User: The target is a Streptococcus type II toxin-antitoxin system HicB family antitoxin.

Target sequence: MMLKAYPAIFHKEINGYWVEVPEFAGGTQGGNFEEAMMNAQEFLQAILETHQKEGITWPNPSDMEQKSCTDSSANLVKVEVHENQLKL

Starting antibody Fv, each chain numbered sequentially: VH: QVQLVQSGAEVKKPGASVKVSCRASGYTFTNYIISWVRQAPGQGLEWMGWILFNFDYKDYSQKLQGRVTMTTDTSTNTVYMELRTLQSDDTAVYYCARPDNEGKWFFLRFGMDVWGQGTTVTVSS VL: DVVMTQSPLSLPVTLGQPASISCRSSQSPDKYQEYFGLNWFQQGPGQSPRRLIYKVSKRASGVPDRFSGSGSGTDFTLKISRVEAEDVGVYYCMQGTETSATFGGGTKVEIK

Folding the sequences together gives this model.
Amino acid sequence: MMLKAYPAIFHKEINGYWVEVPEFAGGTQGGNFEEAMMNAQEFLQAILETHQKEGITWPNPSDMEQKSCTDSSANLVKVEVHENQLKL
Amino acid sequence: QVQLVQSGAEVKKPGASVKVSCRASGYTFTNYIISWVRQAPGQGLEWMGWILFNFDYKDYSQKLQGRVTMTTDTSTNTVYMELRTLQSDDTAVYYCARPDNEGKWFFLRFGMDVWGQGTTVTVSS
Amino acid sequence: DVVMTQSPLSLPVTLGQPASISCRSSQSPDKYQEYFGLNWFQQGPGQSPRRLIYKVSKRASGVPDRFSGSGSGTDFTLKISRVEAEDVGVYYCMQGTETSATFGGGTKVEIK
């Protein structure tokens, strides 16, 4: 049973957050940080479930660093995913 | 069921600007990418750009960079595309489009499943 | 800049016969091809476009199984196993990159 964490970039705006997850060329959003975090976790779970069902190997999480963010309102967050929950 | 309803036809002179609206309706509160595509008479489809609804996350085609602006209005569930410094070769039908699914995710930013009816913009002297 | 080249430009077909449309991309796939993939759109006369195929070979919701997509690298094909009258129109391929999208020039399908 494996825990993986993928880097996600949380961009704060006046109406909430939009989140990008570089490994998967996509992301999500939320009205506040807690909602955006929950939605980012759900995004990763959904796309990785698709990978697992189609026999596609999970990409290894990258070693992104906060200094890679050029937007001063953006924060790097490591979003956790539990591999064994995706099989169900 | 999601529908995209666009504003009516426009006739403009060269040098003017046009602002086309695209209003989404349906039972969704998730993020959607709205793409804009145009089609000149007798020509093919040309991608113009996309915008994430409700946020300042967008890209424009290199050809139109500097002349196009896309904005959103959450109170009316509407996306706007403004094209400035119009020329005769901007005469086209302008479409908005978005992904079909109810997902909270924008990795489908080129998922153009639901299309508006189109807005004819005519640029003539 | 990606250039998408379709062939043929015009494709007259007999009802009930197969049809095949080619699309070639000027760029090698990037790492996001698995997620964006090649798309196929259909535009009937006087209508808005509709998406037929995404990720090279996956049919969009409500698309009949007589439509199929295939290909890899820079070469892609849309096939209609048996053409029906409702299939007339112009077909476009489209490829997305990280920041942009490009349509092919179109293939007009018409009944002989």

Reply: All structures and outcomes here are computed predictions, not measurements.

User: The first trial is heavy-chain Asn54Phe + Phe106Leu + Phe107Trp with light-chain Tyr32Arg. The old residues touch, respectively, target Asn15, Gly26 through Thr28, Phe43 and Ala25. Is this positive, negative or null for affinity?

Reply: Strongly negative, by prediction, so the starting design remains the parent. No reliable pose emerges to show which substitution is responsible.

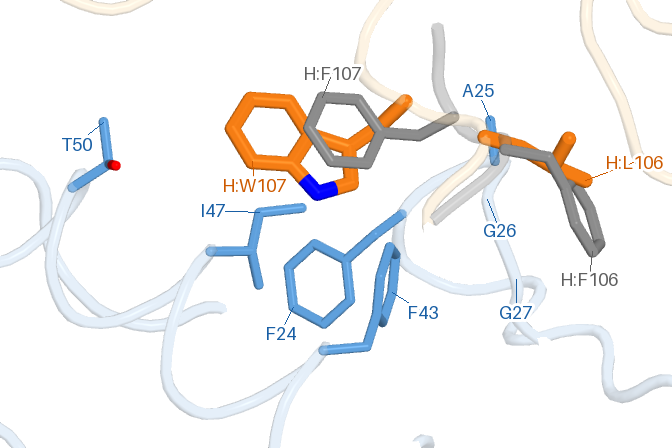
Heavy-chain Phe106Leu + Phe107Trp near target Gly27 and Phe43, with old side chains gray, new ones orange and target residues blue. Throughout, dashed lines are the polar contacts of just the one model drawn; some don't hold up in repeat predictions, and the text doesn't count them.

User: Take heavy-chain Phe55Asn + Tyr57Gln with light-chain Glu34Asn + Lys58Arg. Both aromatics touch target Trp18, Glu34 has no stable partner, and Lys58 pairs with target Glu54. How does this variant bind compared with the parent?

Reply: It is predicted to bind more weakly. Its placement is uncertain, so lost aromatic packing is only a possible cause.

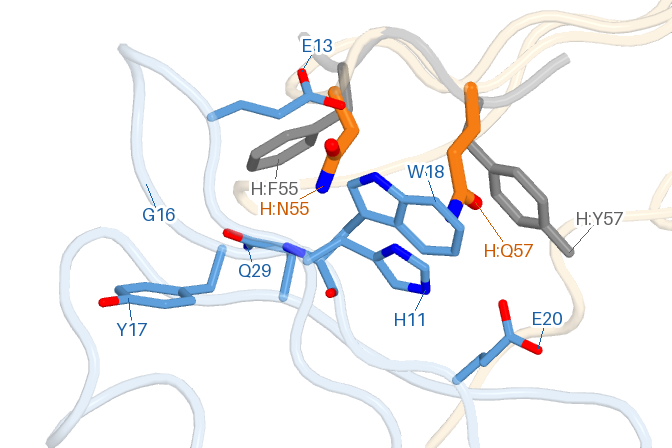
Heavy-chain Phe55Asn + Tyr57Gln, overlaid on the parent's pose, near target Trp18 and Gln29.

User: Consider heavy-chain Tyr57Arg + Trp105His + Leu108Pro with light-chain Tyr32Ser. Tyr57 touches target Trp18; Trp105 meets target Glu42, Phe43 and Ala46; Leu108 has no lasting contact; Tyr32 meets target Ala25. Characterise the effect on binding.

Reply: Favourable: predicted binding improves greatly, and this becomes the parent. Heavy-chain His105 hydrogen-bonds to target Thr28 and rests against Asn39, Glu42 and Phe43. Heavy-chain Arg57 keeps the Trp18 contact, while Pro108 and light-chain Ser32 only graze the target. A smaller, polar ring may suit this spot between strand and helix, though no substitution is tested alone.

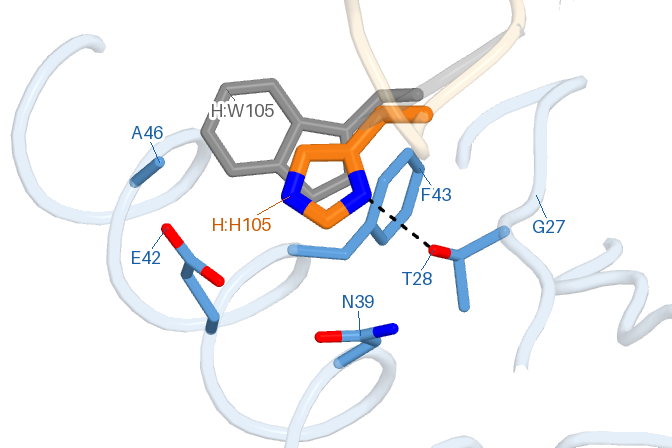
Heavy-chain Trp105His among target Thr28, Asn39, Glu42 and Phe43.

User: Heavy-chain Phe55 lies against target Glu13, Gly16, Tyr17, Trp18 and Gln29. Does Phe55Ile enhance affinity over the parent?

Reply: No, predicted affinity is greatly diminished. Isoleucine loses target Tyr17 and Trp18, and heavy-chain Asp56 loses its backbone hydrogen bond to target Glu13. A branched side chain probably cannot cover the surface that a flat ring spans.

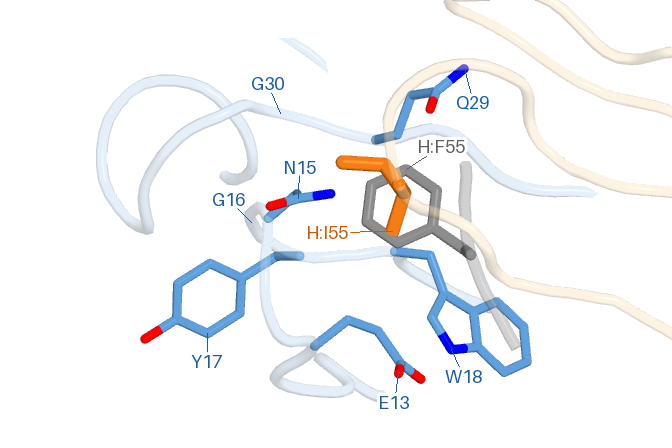
Heavy-chain Phe55Ile beside target Glu13, Tyr17, Trp18 and Gln29.

User: Heavy-chain Phe55Val + Asp56Tyr replaces that ring and its neighbour, which bonds to target Glu13. Is this a stronger binder than the parent, or a weaker one?

Reply: A far weaker one, as modelled. There is no dependable pose, but the result fits a need for the ring.

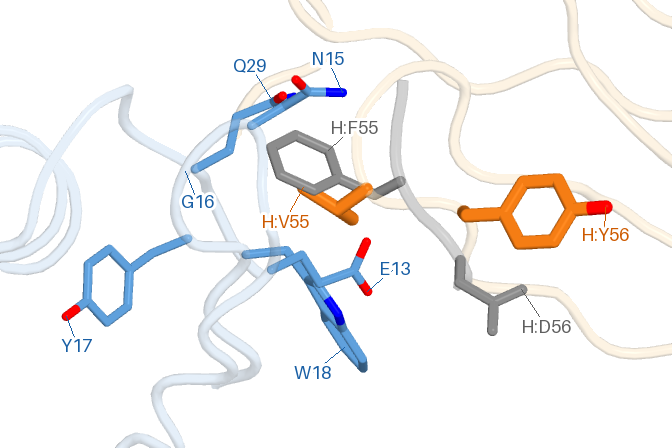
Heavy-chain Phe55Val + Asp56Tyr, overlaid on the parent's pose, near target Glu13 and Trp18.

User: Heavy-chain Phe106 covers target Gly26 through Thr28 and bonds backbone to backbone with Gly27; light-chain Phe36 touches target Ile47. Rate Phe106Leu + Phe36Ser as positive, negative or null for affinity.

Reply: Most likely negative, with a large predicted loss. Removing both rings may cost packing, but the variant cannot be placed reliably.

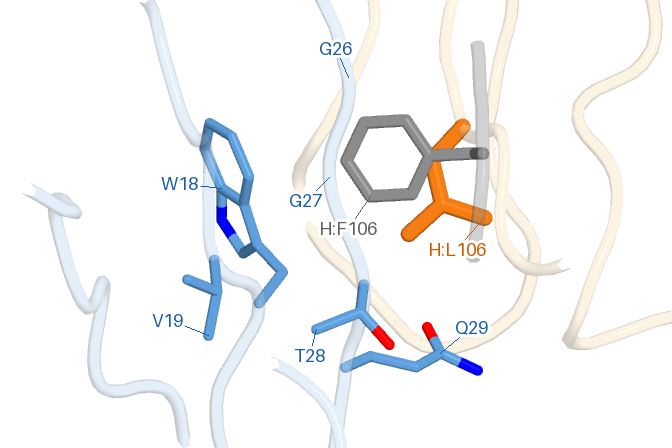
Heavy-chain Phe106Leu beside target Gly26, Gly27 and Thr28.

User: Take heavy-chain Asn54Ser + Gly103His + Phe106His with light-chain Ser32Trp. Phe106 covers the target strand around Gly27, Asn54 and Ser32 only brush the target, and Gly103 has no stable contact. Describe binding relative to the parent.

Reply: It is expected to bind far more weakly. The pose shifts, and heavy-chain His106 keeps the backbone bond without the packing, while the other new residues touch little or nothing. The strand may prefer a nonpolar ring, though the accompanying substitutions cloud that reading.

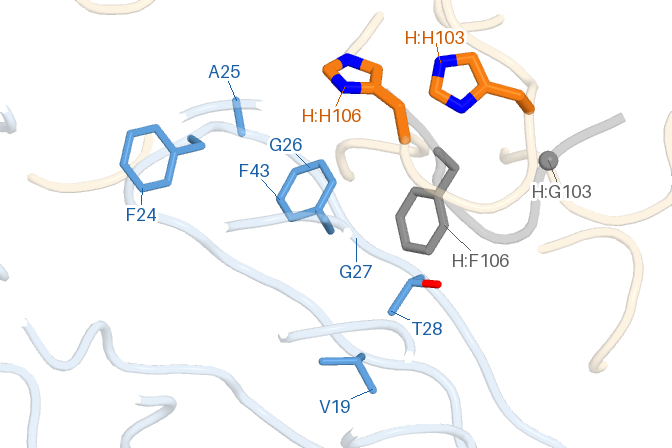
Heavy-chain Gly103His + Phe106His near target Gly26, Gly27, Thr28 and Phe43.

User: In heavy-chain Asn54Met + Arg57Tyr + Phe106Ile + Phe107Tyr, the old residues respectively skim target Glu13 and Asn15, touch Trp18, cover the Gly27 strand, and meet Phe43 and Ile47. What is the effect on binding?

Reply: Unfavourable: computed binding suffers greatly. Heavy-chain Ile106 touches target Trp18 and Gly27 but loses Gly26 and Thr28, and heavy-chain Tyr107 loses target Ile47. Poorer packing on both strand and helix is a plausible cause.

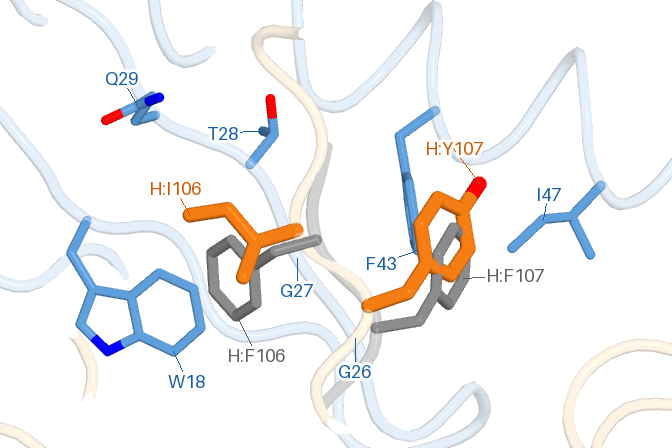
Heavy-chain Phe106Ile + Phe107Tyr near target Trp18, Gly27, Phe43 and Ile47.

User: Consider heavy-chain Phe55Val + Lys104Arg + Phe106Gly with light-chain Ser32Asp. The rings cover the target's Trp18 and Gly27 patches, Lys104 contacts target Thr28 and Asn39, and Ser32 grazes target Phe24. Is affinity enhanced?

Reply: No, it is predicted to fall sharply. In a shifted pose, heavy-chain Arg104 and Arg57 form salt bridges with target Glu49 and Glu13, but heavy-chain Val55 and Gly106 hardly make contact. The new charge pairs apparently cannot make up for the lost packing.

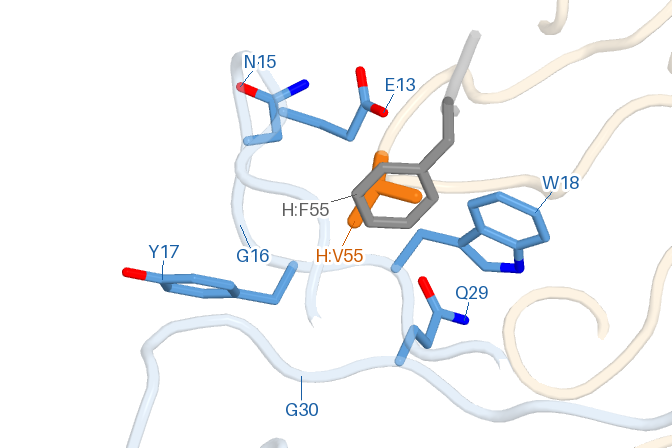
Heavy-chain Phe55Val beside target Glu13, Tyr17, Trp18 and Gln29.

User: Heavy-chain Phe107 rests on target Phe43 and Ile47. Does Phe107Leu make a stronger binder or a weaker one?

Reply: A weaker one, by prediction. Leucine loses both helix contacts and only skims target Phe24, Ala25 and Gly26. It probably lacks the reach and shape to fill this hydrophobic site.

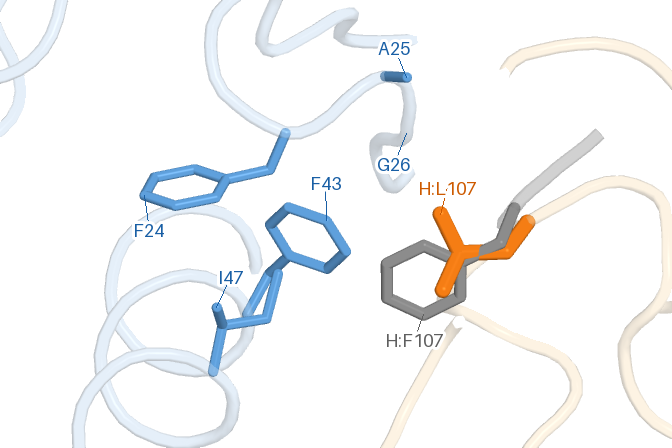
Heavy-chain Phe107Leu among target Phe24, Phe43 and Ile47.

User: Heavy-chain Phe55Ile + Phe106Val replaces the rings over the target's Trp18 and Gly27 patches. Positive, negative or null for affinity?

Reply: Strongly negative, as computed. Heavy-chain Ile55 touches only target His11 and Trp18. Heavy-chain Val106 keeps its backbone bond but packs against target Trp18 instead of the Gly27 strand, suggesting that the bond alone is not enough.

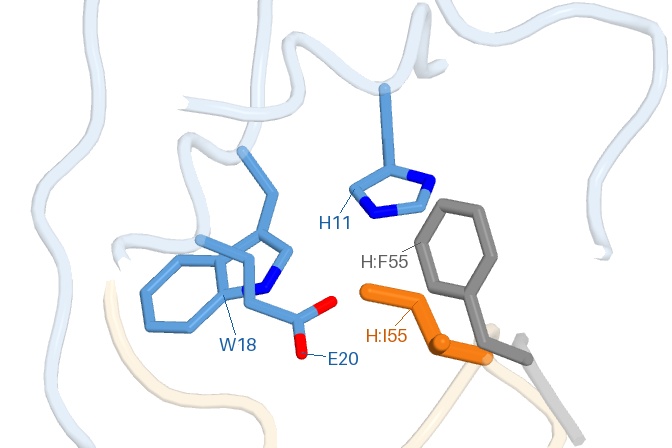
Heavy-chain Phe55Ile near target His11, Trp18 and Glu20, with the parent overlaid on the new pose.

User: Light-chain Thr99 makes no lasting contact with the target. How does Thr99Trp bind compared with the parent?

Reply: It is predicted to bind more tightly and becomes the parent. The tryptophan reaches target Glu20, Ala25 and Gly26, and heavy-chain His105 gains a hydrogen bond to the backbone of target Phe43. The broad indole probably covers surface that threonine cannot reach.

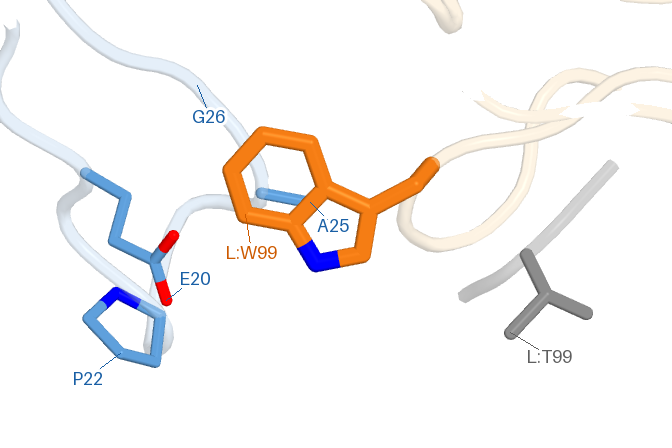
Light-chain Thr99Trp near target Glu20, Ala25 and Gly26, with the earlier binder overlaid on the new pose.

User: Take heavy-chain Asp56Arg + His105Gln + Phe106Val with light-chain Trp99Gln. The old residues' target partners include, respectively, Glu13, Thr28, Gly27 and Glu20. Characterise the effect on binding.

Reply: Unfavourable: modelled binding suffers. Heavy-chain Arg56 and Gln105 lack their predecessors' hydrogen bonds, Val106 again gives up packing on the target's Gly27 strand, and light-chain Gln99 loses contact. Any of these could contribute.

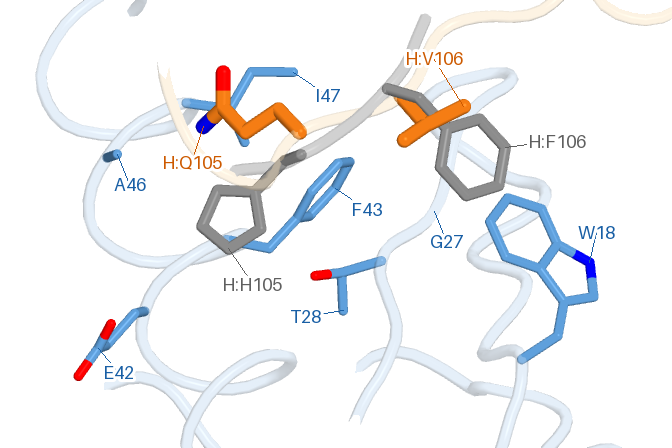
Heavy-chain His105Gln + Phe106Val near target Trp18, Gly27, Thr28 and Phe43.

User: Heavy-chain Glu102 brushes target Ala46 and Thr50, while heavy-chain Arg109 hydrogen-bonds to the backbone of target Phe24 and Ala25. Does Glu102Leu + Arg109Gln enhance affinity?

Reply: Yes, predicted affinity is enhanced, and both substitutions pass into the parent. Leucine settles against target Ala46 and Ile47, while glutamine keeps the backbone bonds and adds packing on Ala25. That nonpolar helix face plausibly prefers leucine to a carboxylate, but the two effects cannot be separated.

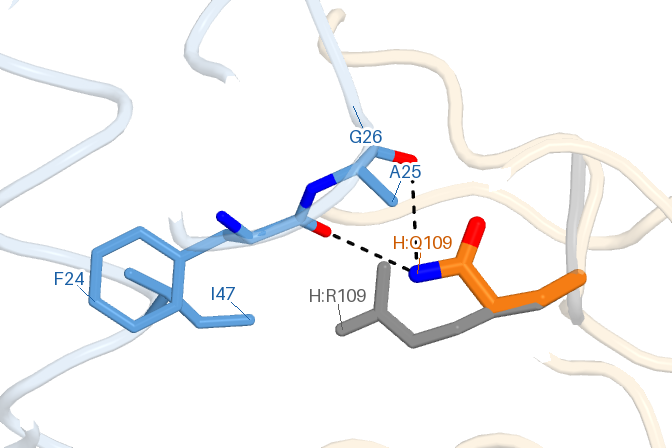
Heavy-chain Arg109Gln beside target Phe24, Ala25 and Gly26.

User: In heavy-chain Asp56Asn + Leu102Gln + His105Trp + Pro108Ile, the old residues respectively bond to target Glu13, touch Ala46 and Ile47, bond to Thr28 and Phe43, and graze Ala25. Is the variant stronger or weaker than the parent?

Reply: Far weaker, by prediction. Heavy-chain Asn56 keeps its backbone bond, but Gln102 loses the helix and Trp105 lacks histidine's hydrogen bonds. Those losses may undo earlier gains, though Pro108Ile could also matter.

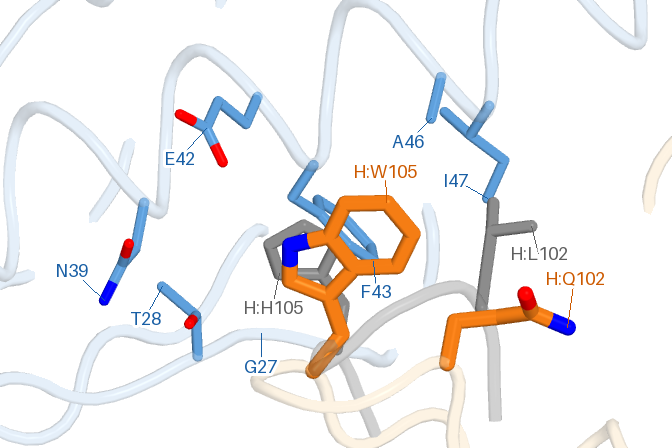
Heavy-chain Leu102Gln + His105Trp near target Thr28, Phe43, Ala46 and Ile47.

User: Which design is best overall, and what does this target want from a binder?

Reply: The best carries heavy-chain Tyr57Arg + Glu102Leu + Trp105His + Leu108Pro + Arg109Gln and light-chain Tyr32Ser + Thr99Trp. It is predicted to bind far better than the start, with a confidently modelled interface.

Final sequence: VH: QVQLVQSGAEVKKPGASVKVSCRASGYTFTNYIISWVRQAPGQGLEWMGWILFNFDRKDYSQKLQGRVTMTTDTSTNTVYMELRTLQSDDTAVYYCARPDNLGKHFFPQFGMDVWGQGTTVTVSS VL: DVVMTQSPLSLPVTLGQPASISCRSSQSPDKSQEYFGLNWFQQGPGQSPRRLIYKVSKRASGVPDRFSGSGSGTDFTLKISRVEAEDVGVYYCMQGTEWSATFGGGTKVEIK

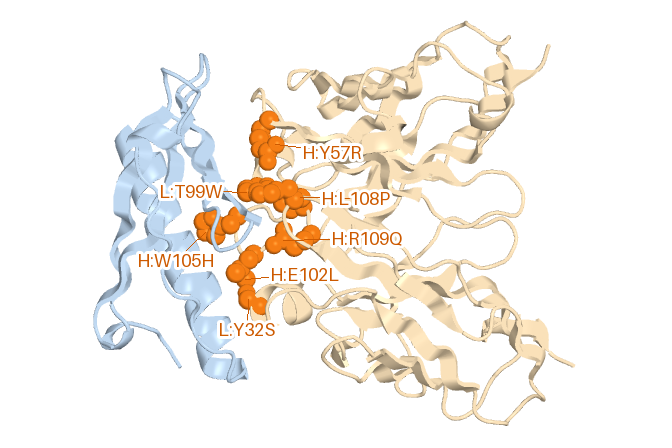
The final complex, with the target pale blue, the binder pale orange and side chains that differ from the start as orange spheres.

The predictions favour aromatic rings across the target's strands and helix: heavy-chain Phe55 on target Tyr17 and Trp18, heavy-chain Phe107 on target Phe43 and Ile47, and light-chain Trp99 on target Glu20, Ala25 and Gly26. Single substitutions support each. Heavy-chain Phe106, on target Gly27 and Thr28, also looks worth keeping, since every variant replacing it fares worse, though always alongside other changes.

On evidence from combined substitutions, the predictions also favour, in the heavy chain, a compact hydrogen-bonding histidine at 105, a nonpolar leucine at 102 against the helix, and a glutamine at 109 bonding to the target's backbone. They weigh against swapping the interface rings for small, branched or polar side chains, or relying on new salt bridges to replace their packing.